The target is the FeoA family protein of Massilicoli timonensis: MRADELASGACAKIAKIDVPAKLHDHFFHQGIYAGAKICFLRCAPLHDPLLFEIEGIFFAIRRKDAHQILLKE

The starting antibody Fv, with heavy (HC) and light (LC) chains each numbered sequentially: VH: QVQLQESGPGLVAPSQSLSITCTVSGFSLTDYAINWVRQPPGKGLEWLGMIRSSGSANYNSALKSRLSISKDNSKSQVFLKMNSLHTDDTARYYCARFASFPKNYWGQGTTVTVSS VL: DIVLTQSPASLSASVGETVTITCRASGNLILLLAWYQQKQGKSPQLLVYYAGYLADGVPSRFSGSGSGTQYSLKINSLQPDDFGSYYCQHLSFPPTFGGGTKLEIK

Folding the sequences together gives this model.
Amino acid sequence: MRADELASGACAKIAKIDVPAKLHDHFFHQGIYAGAKICFLRCAPLHDPLLFEIEGIFFAIRRKDAHQILLKE
Amino acid sequence: QVQLQESGPGLVAPSQSLSITCTVSGFSLTDYAINWVRQPPGKGLEWLGMIRSSGSANYNSALKSRLSISKDNSKSQVFLKMNSLHTDDTARYYCARFASFPKNYWGQGTTVTVSS
Amino acid sequence: DIVLTQSPASLSASVGETVTITCRASGNLILLLAWYQQKQGKSPQLLVYYAGYLADGVPSRFSGSGSGTQYSLKINSLQPDDFGSYYCQHLSFPPTFGGGTKLEIK
């Protein structure tokens, strides 16, 4: 299951982030890393990007990038 | 129900260290980050730092050299330590859970006065 | 880190007036901005998140707007309970606050 597939209000733990190393380091600095609990809140008015929360920090992530965030069951 | 409560020393001398405890209830520290915010008298809010559910901490870059945030998950307690106090560190200190759509939760805050 | 600059630093208004408070960011927030109300002697309370969404229980006379680096909080038909301080906050990392706006009764 991938982050862009979460239902509104649903949360899951991140299993893996399948991106190049530089982008992976950027995500880690922002608090997006394996084991973190990510929640999908809502879409922006134009249905992209998606609004997520990780432990009180909010992220606007495009659907295509959210698709590279793999979730634990 | 979610609650946060700060407990601190009240009065501290300059150059000494400040220790404040945030006791939480209604949720687990293994699931949520806790943030620290201060407010000097008559002034604005200043974010100090946070401790994540993992135990990893992040700090306000201007204060990083003087701050330490830790926790004890089993006691539901988060600890703020600030070294080398100045009179400018006089403020009301809050702990808060910013997480959890749609609500933030804040403690009532505890006042710390740094005075000779 | 994102720096948030609020204006005005203070303003006076009468009950029934409409006021607007602004928050300018040092970088594009992509709507990731919140507004808080703080009444004297109380903890801050969330009013608006994601630039324009009202938190639960917030009256519709409050509204947030903006994009990019420019954001506003509008309060229509001021009530006595609306006087206090208002802060913008970056919703992403680091969650820094603006300098605040003090709203006083005229």
């Amino acid at each position: 299951m991938r982050a862009d597939e979460l239902a509104s209000g649903a949360c899951a733990k991140i299993a893996k982030i399948d991106v190049p190393a530089k982008l992976h380091d950027h995500f880690f600095h922002q608090g997006i890393y394996a084991g973190a609990k990510i929640c999908f809140l809502r879409c922006a008015p134009l249905h992209d990007p998606l609004l997520f929360e990780i432990e009180g920090i909010f992220f606007a992530i495009r659907r295509k990038d959210a698709h590279q965030i793999l979730l634990k069951e | 129900q979610v609650q946060l409560q700060e407990s601190g020393p009240g009065l501290v001398a300059p150059s000494q260290s400040l220790s404040i405890t945030c006791t939480v209830s209604g949720f687990s520290l293994t699931d949520y980050a806790i943030n620290w915010v201060r407010q000097p008298p008559g002034k604005g809010l200043e974010w100090l730092g946070m401790i994540r559910s993992s135990g990893s901490a992040n700090y306000n870059s201007a204060l990083k050299s003087r701050l330490s945030i830790s926790k004890d998950n089993s006691k539901s307690q988060v600890f703020l330590k600030m070294n080398s106090l100045h009179t400018d560190d006089t403020a009301r200190y809050y702990c808060a859970r910013f997480a959890s759509f749609p609500k933030n939760y804040w403690g009532q805050g505890t006042t710390v006065t740094v005075s000779s | 880190d994102i720096v948030l600059t609020q204006s005005p630093a203070s303003l006076s208004a009468s009950v029934g007036e409409t006021v607007t408070i602004t928050c300018r960011a040092s970088g594009n927030l992509i709507l990731l901005l919140a507004w808080y109300q703080q009444k004297q002697g109380k903890s801050p309370q969330l009013l608006v998140y994601y630039a324009g969404y009202l938190a639960d229980g917030v009256p519709s006379r409050f509204s947030g707007s903006g994009s990019g680096t420019q954001y506003s909080l509008k309060i229509n038909s001021l009530q006595p309970d609306d006087f206090g301080s208002y802060y913008c906050q970056h919703l992403s990392f680091p969650p820094t606050f603006g300098g605040g706006t003090k709203l006083e009764i005229k």

Every structure and every effect on binding described here is a computed prediction, not a measurement.

What happens with alanine in place of HC Phe101, isoleucine in place of LC Leu29 and glycine in place of LC Phe93? The two phenylalanines, in CDR-H3 and CDR-L3, pack on target Leu41 and Ile57 respectively, while LC Leu29 has no steady contact.

Prediction: The design ranks far worse, with no reliable pose. Removing two aromatic contacts together is the likely cause.

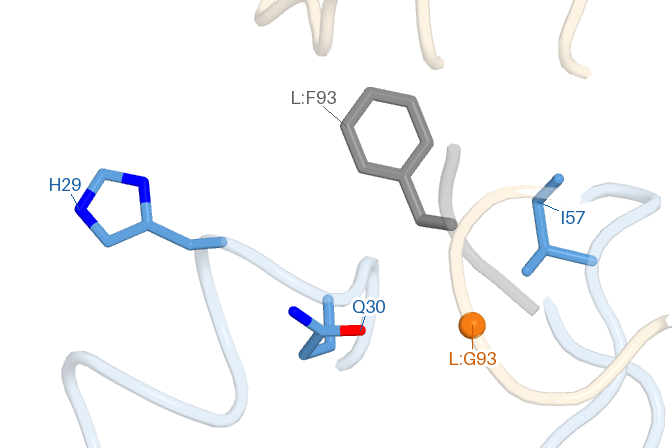
Glycine in place of LC Phe93 near target Gln30 and Ile57, with the old side chain gray, the new residue orange and the target blue. Here and below, any dashes link polar atoms that lie close in one sampled model; some don't hold up in repeat predictions, and the text doesn't count them.

What about arginine in place of HC Ser53, glycine in place of HC Ser100 and asparagine in place of LC Leu32? The serines hydrogen-bond to target Glu55 and Glu53 respectively, and the leucine packs on target Phe58.

Prediction: This ranks worse. The pose is too uncertain to show which replacement matters.

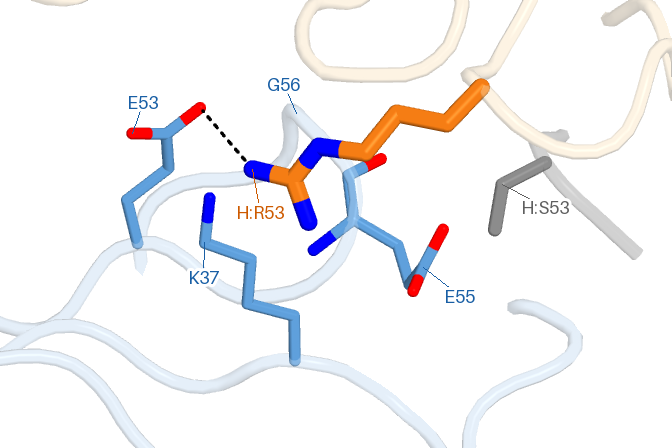
Arginine in place of HC Ser53, with target Glu53 and Glu55.

How do threonine in place of HC Ala33, isoleucine in place of HC Phe98 and glutamate in place of LC Ile30 fare? The old residues rest on target Glu55, rest on target Gly56 and graze target Ala60, respectively.

Prediction: The ranking hardly moves. Threonine bonds to the backbone of target Glu55 and packs on Gly56, while isoleucine only brushes target Phe58. Gains and losses may cancel.

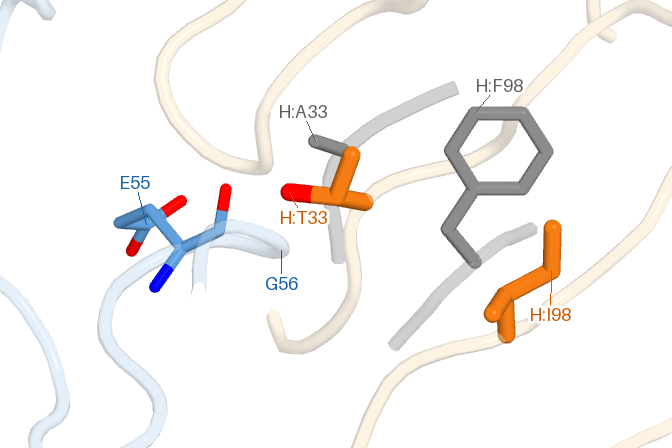
Threonine in place of HC Ala33 and isoleucine in place of HC Phe98, with target Glu55 and Gly56.

What does glycine in place of LC Leu91 do? This CDR-L3 leucine packs on target Phe58, and their backbones share a hydrogen bond.

Prediction: It ranks better and becomes the best design so far. The backbone bond survives, and LC Tyr49 now packs on target Phe58, perhaps using the space the leucine vacates.

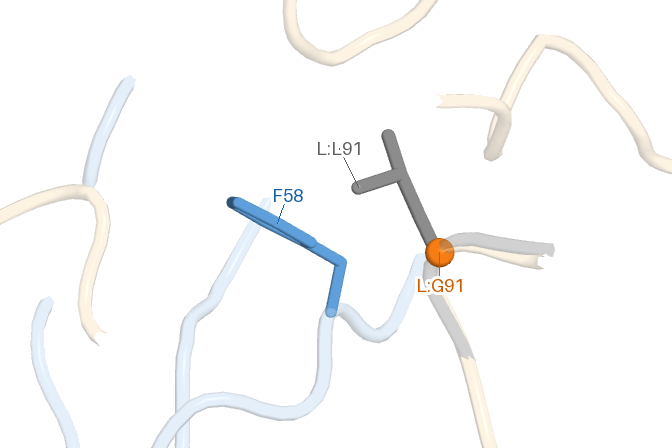
Glycine in place of LC Leu91, with target Phe58.

What follows from tryptophan in place of both HC Phe98 and HC Phe101, with serine in place of LC Gly91? These currently meet target Gly56, Leu41 and the Phe58 backbone, respectively.

Prediction: The design ranks better, and all three are kept. HC Trp98 covers target Gly56 and Ile57, HC Trp101 packs on target Glu53 and Phe58, and serine retains the backbone bond. Broader aromatic coverage may help, though no replacement can be credited alone.

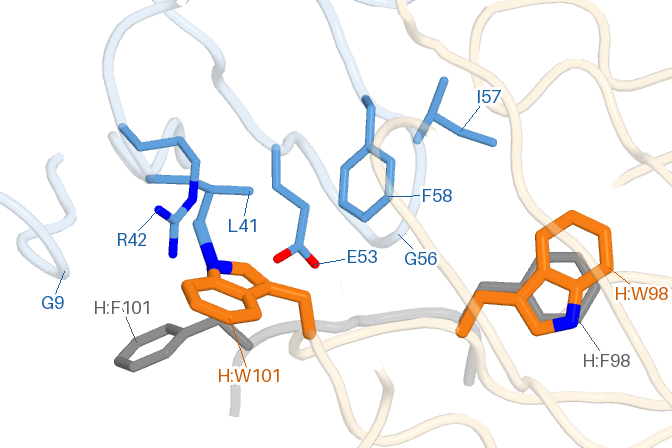
Tryptophan in place of HC Phe98 and HC Phe101, with target Glu53, Gly56, Ile57 and Phe58.

How does lysine in place of HC Ser100 compare? This CDR-H3 serine now only grazes target Glu53.

Prediction: It ranks about the same, so serine stays. Lysine reaches target Cys39 but forms no salt bridge with Glu53, and LC Tyr49 loses target Phe58.

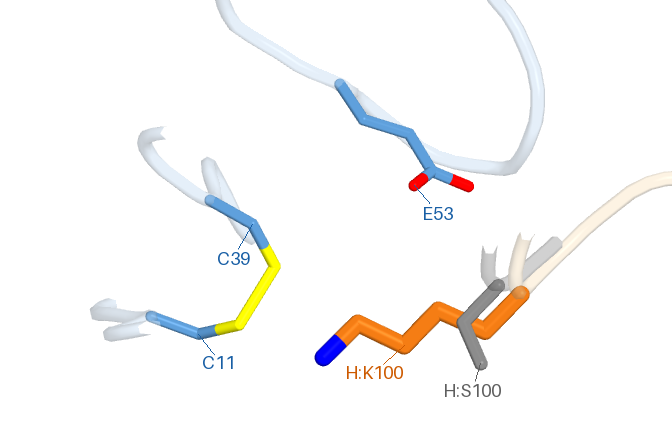
Lysine in place of HC Ser100, with target Cys39 and Glu53.

What comes of arginine in place of HC Asn58, phenylalanine in place of LC Tyr49 and methionine in place of LC Phe93? The asparagine brushes target His29, the tyrosine packs on target Phe58, and the phenylalanine lies against target Gln30 and Phe59.

Prediction: The result ranks far worse. Arginine makes only glancing contact and LC Phe49 keeps its partner, but methionine trades target Gln30 and Phe59 for Ile57. A flexible chain may substitute poorly for the ring.

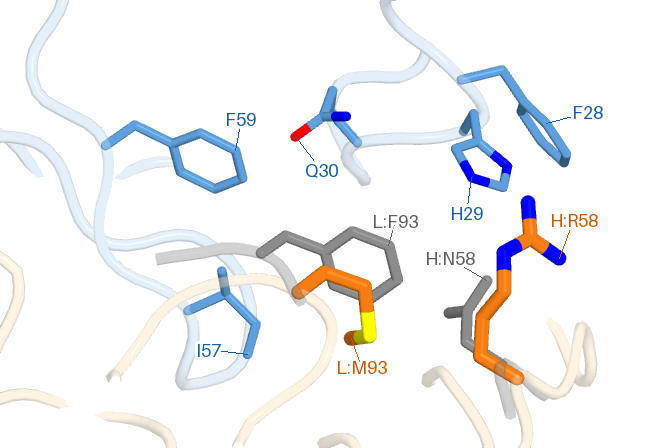
Methionine in place of LC Phe93 and arginine in place of HC Asn58, with target His29, Gln30, Ile57 and Phe59.

And alanine in place of LC Phe93 alone, at that same contact with target Gln30 and Phe59?

Prediction: This ranks far worse. Alanine scarcely reaches either, and HC Arg52 loses a hydrogen bond to the target Gln30 backbone. The ring apparently anchors this part of the interface.

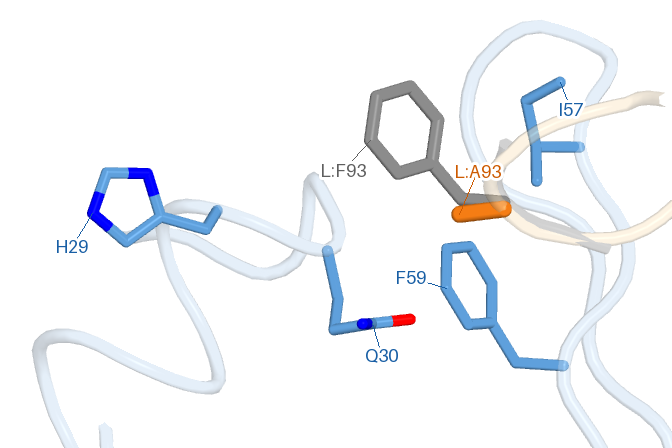
Alanine in place of LC Phe93, with target Gln30, Ile57 and Phe59.

What changes with threonine in place of LC Ser91, whose backbone bonds to that of target Phe58?

Prediction: The ranking is essentially unchanged, and serine remains. Threonine keeps the bond and adds packing on target Phe58, suggesting that a little extra bulk is tolerated but unrewarded.

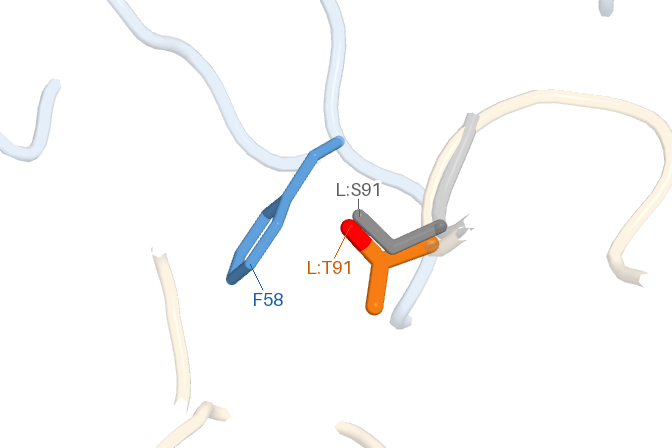
Threonine in place of LC Ser91, with target Phe58.

How do arginine in place of HC Ser56, phenylalanine in place of HC Trp101 and phenylalanine in place of LC Tyr53 fare? The CDR-H2 serine has no steady partner, the tryptophan packs on target Glu53 and Phe58, and the CDR-L2 tyrosine packs on and hydrogen-bonds to target Arg42.

Prediction: Together they rank better, giving a new best design so far. Arginine reaches target Phe28, and LC Phe53 still packs on target Arg42. HC Phe101 keeps the tryptophan's partners, adding target Leu41 and a backbone hydrogen bond with target Glu53. The smaller ring may sit more snugly, but its share is not isolated.

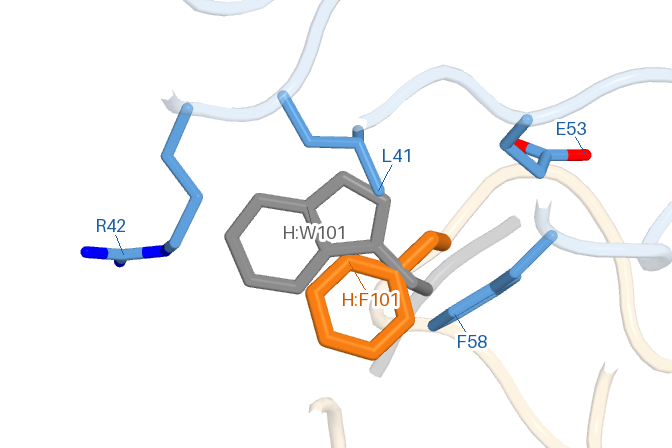
Phenylalanine in place of HC Trp101, with target Leu41, Glu53 and Phe58.

What about serine in place of HC Ala33, aspartate in place of HC Ala99 and lysine in place of HC Phe101? Both alanines pack on target Glu55, and the ring spans target Leu41, Glu53 and Phe58.

Prediction: The design ranks worse. Serine gains a bond to the target Glu55 backbone, but aspartate barely makes contact and lysine holds nothing steadily. Lost ring packing and an acid near the target's glutamates could both contribute.

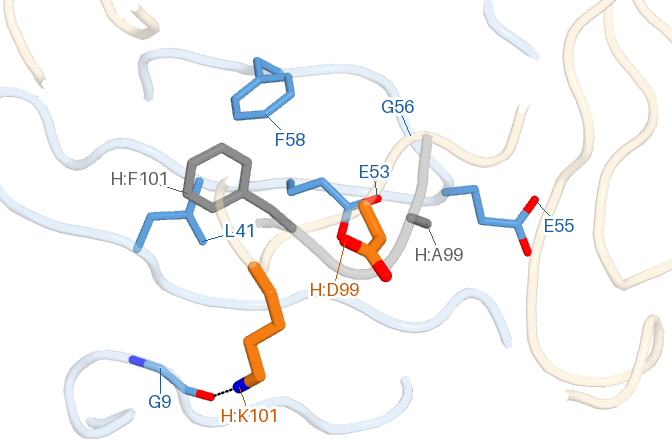
Lysine in place of HC Phe101 and aspartate in place of HC Ala99, with target Leu41, Glu53, Glu55 and Phe58.

What is the effect of lysine in place of HC Tyr32, a CDR-H1 residue that just brushes target Glu55?

Prediction: It ranks worse. Lysine finds no steady partner, and HC Ala99, HC Phe101 and LC Phe93 each lose a contact. The tyrosine may support the surrounding loops.

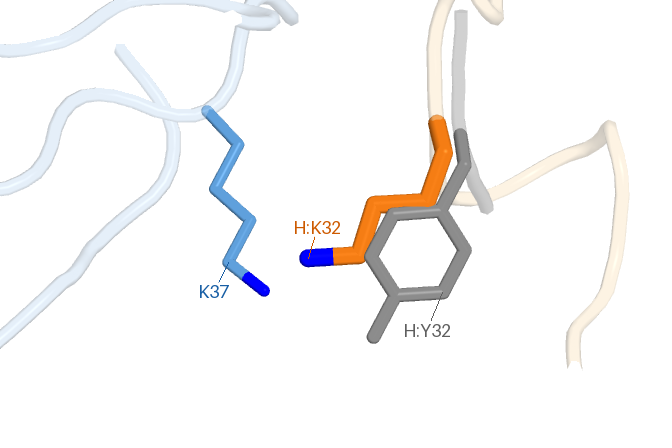
Lysine in place of HC Tyr32, with target Lys37.

How does tryptophan in place of LC Tyr49 compare? This framework tyrosine hydrogen-bonds to target Arg42 and packs on Phe58.

Prediction: The two rank about level, and tyrosine stays. Tryptophan covers target Arg42, Leu51 and Phe58 but gives up the hydrogen bond, plausibly an even trade.

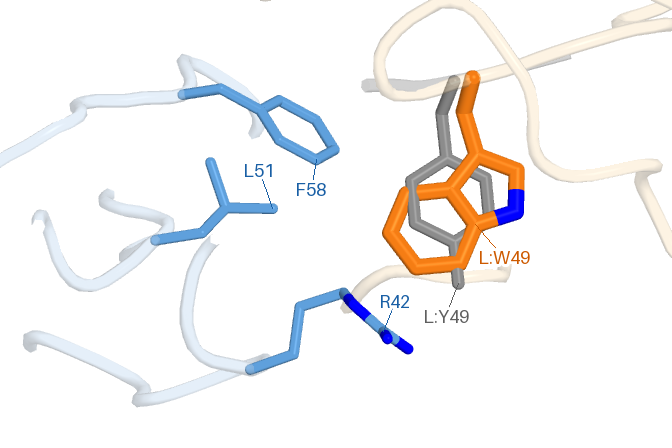
Tryptophan in place of LC Tyr49, with target Arg42, Leu51 and Phe58.

What happens with serine in place of both HC Ala33 and HC Arg52, plus leucine in place of LC Phe93? The first two pack on target Glu55, the arginine also forming a salt bridge, and the ring meets target Gln30 and Phe59.

Prediction: This ranks far worse, and the pose shifts. HC Ser52 hydrogen-bonds to target Glu55, but the salt bridge and the bonds from HC Ser53 vanish, and leucine misses target Phe59. Weakening two anchors probably explains the drop.

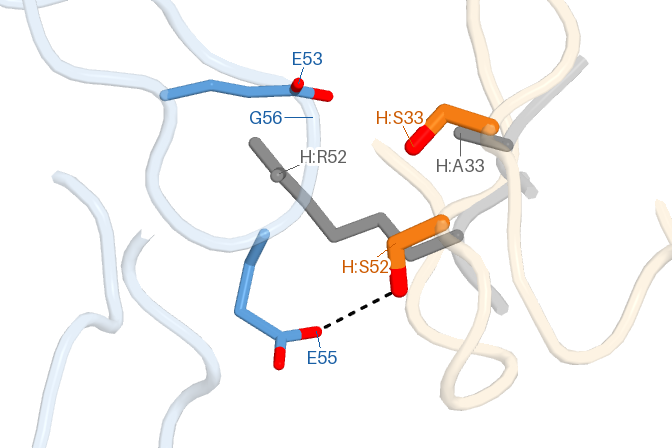
Serine in place of HC Arg52 and HC Ala33, with target Glu53, Glu55 and Gly56 and the old binder laid onto the new pose.

What of tyrosine in place of HC Phe101, glutamate in place of LC Phe53 and leucine in place of LC Ser91? The first spans target Leu41, Glu53 and Phe58, the second packs on target Arg42, and the third bonds to the target Phe58 backbone.

Prediction: The combination ranks worse, despite glutamate's salt bridge with target Arg42. Tyrosine loses target Leu41 and Glu53, and HC Arg52 lets go of target Glu55. Leucine packs on target Phe58 again and may crowd it.

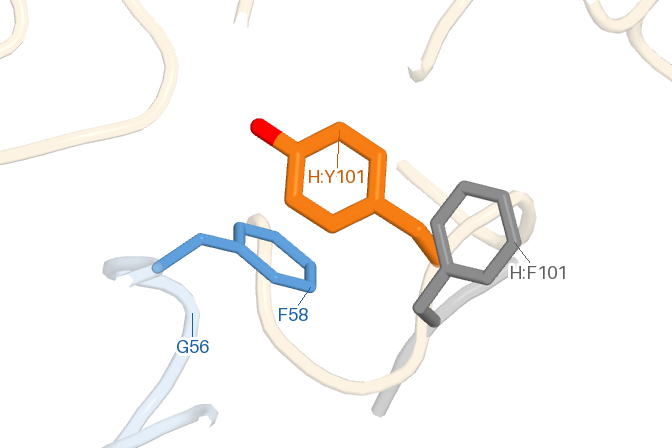
Tyrosine in place of HC Phe101, with target Gly56 and Phe58 and the old binder laid onto the new pose.

How do arginine in place of HC Ser54, glycine in place of HC Trp98 and alanine in place of LC Phe93 fare? The serine grazes target Tyr33, the tryptophan covers target Gly56, and the phenylalanine meets target Gln30 and Phe59.

Prediction: They rank far worse. Arginine packs around target Tyr33 and forms a salt bridge with Glu55, but both rings' packing and the HC Ser53 bonds are lost. The alanine, very costly on its own, could account for much of this.

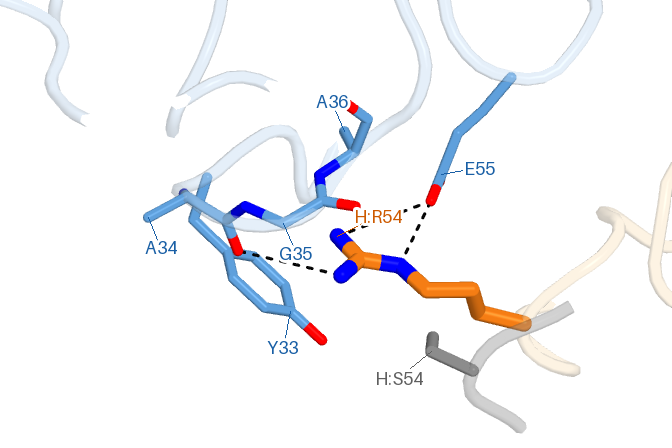
Arginine in place of HC Ser54, with target Tyr33, Ala34 and Glu55.

The best design overall has arginine in place of HC Ser56, tryptophan in place of HC Phe98, phenylalanine in place of LC Tyr53 and serine in place of LC Leu91. It ranks far better than the start, with a confidently predicted interface.

Its sequence is: VH: QVQLQESGPGLVAPSQSLSITCTVSGFSLTDYAINWVRQPPGKGLEWLGMIRSSGRANYNSALKSRLSISKDNSKSQVFLKMNSLHTDDTARYYCARWASFPKNYWGQGTTVTVSS VL: DIVLTQSPASLSASVGETVTITCRASGNLILLLAWYQQKQGKSPQLLVYYAGFLADGVPSRFSGSGSGTQYSLKINSLQPDDFGSYYCQHSSFPPTFGGGTKLEIK

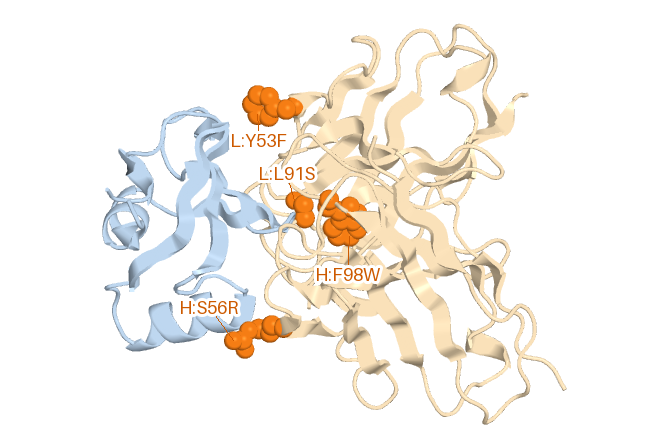
The final complex, with the target pale blue, the binder pale orange and side chains that differ from the start as orange spheres.

The predictions favor a binder that grips the target's strands and turn from Glu53 to Ala60. The clearest preference is phenylalanine at LC 93, against target Gln30 and Phe59. They also favor a small residue at LC 91, with its backbone bonded to target Phe58, and tyrosine over lysine at HC 32. With less direct evidence, they favor rings at HC 98 and HC 101 over target Gly56, Leu41 and Phe58, aromatics beside target Arg42, and HC Arg52 and HC Ser53 holding target Glu55. They disfavor trading these rings for small or charged side chains, even in designs that gain a salt bridge.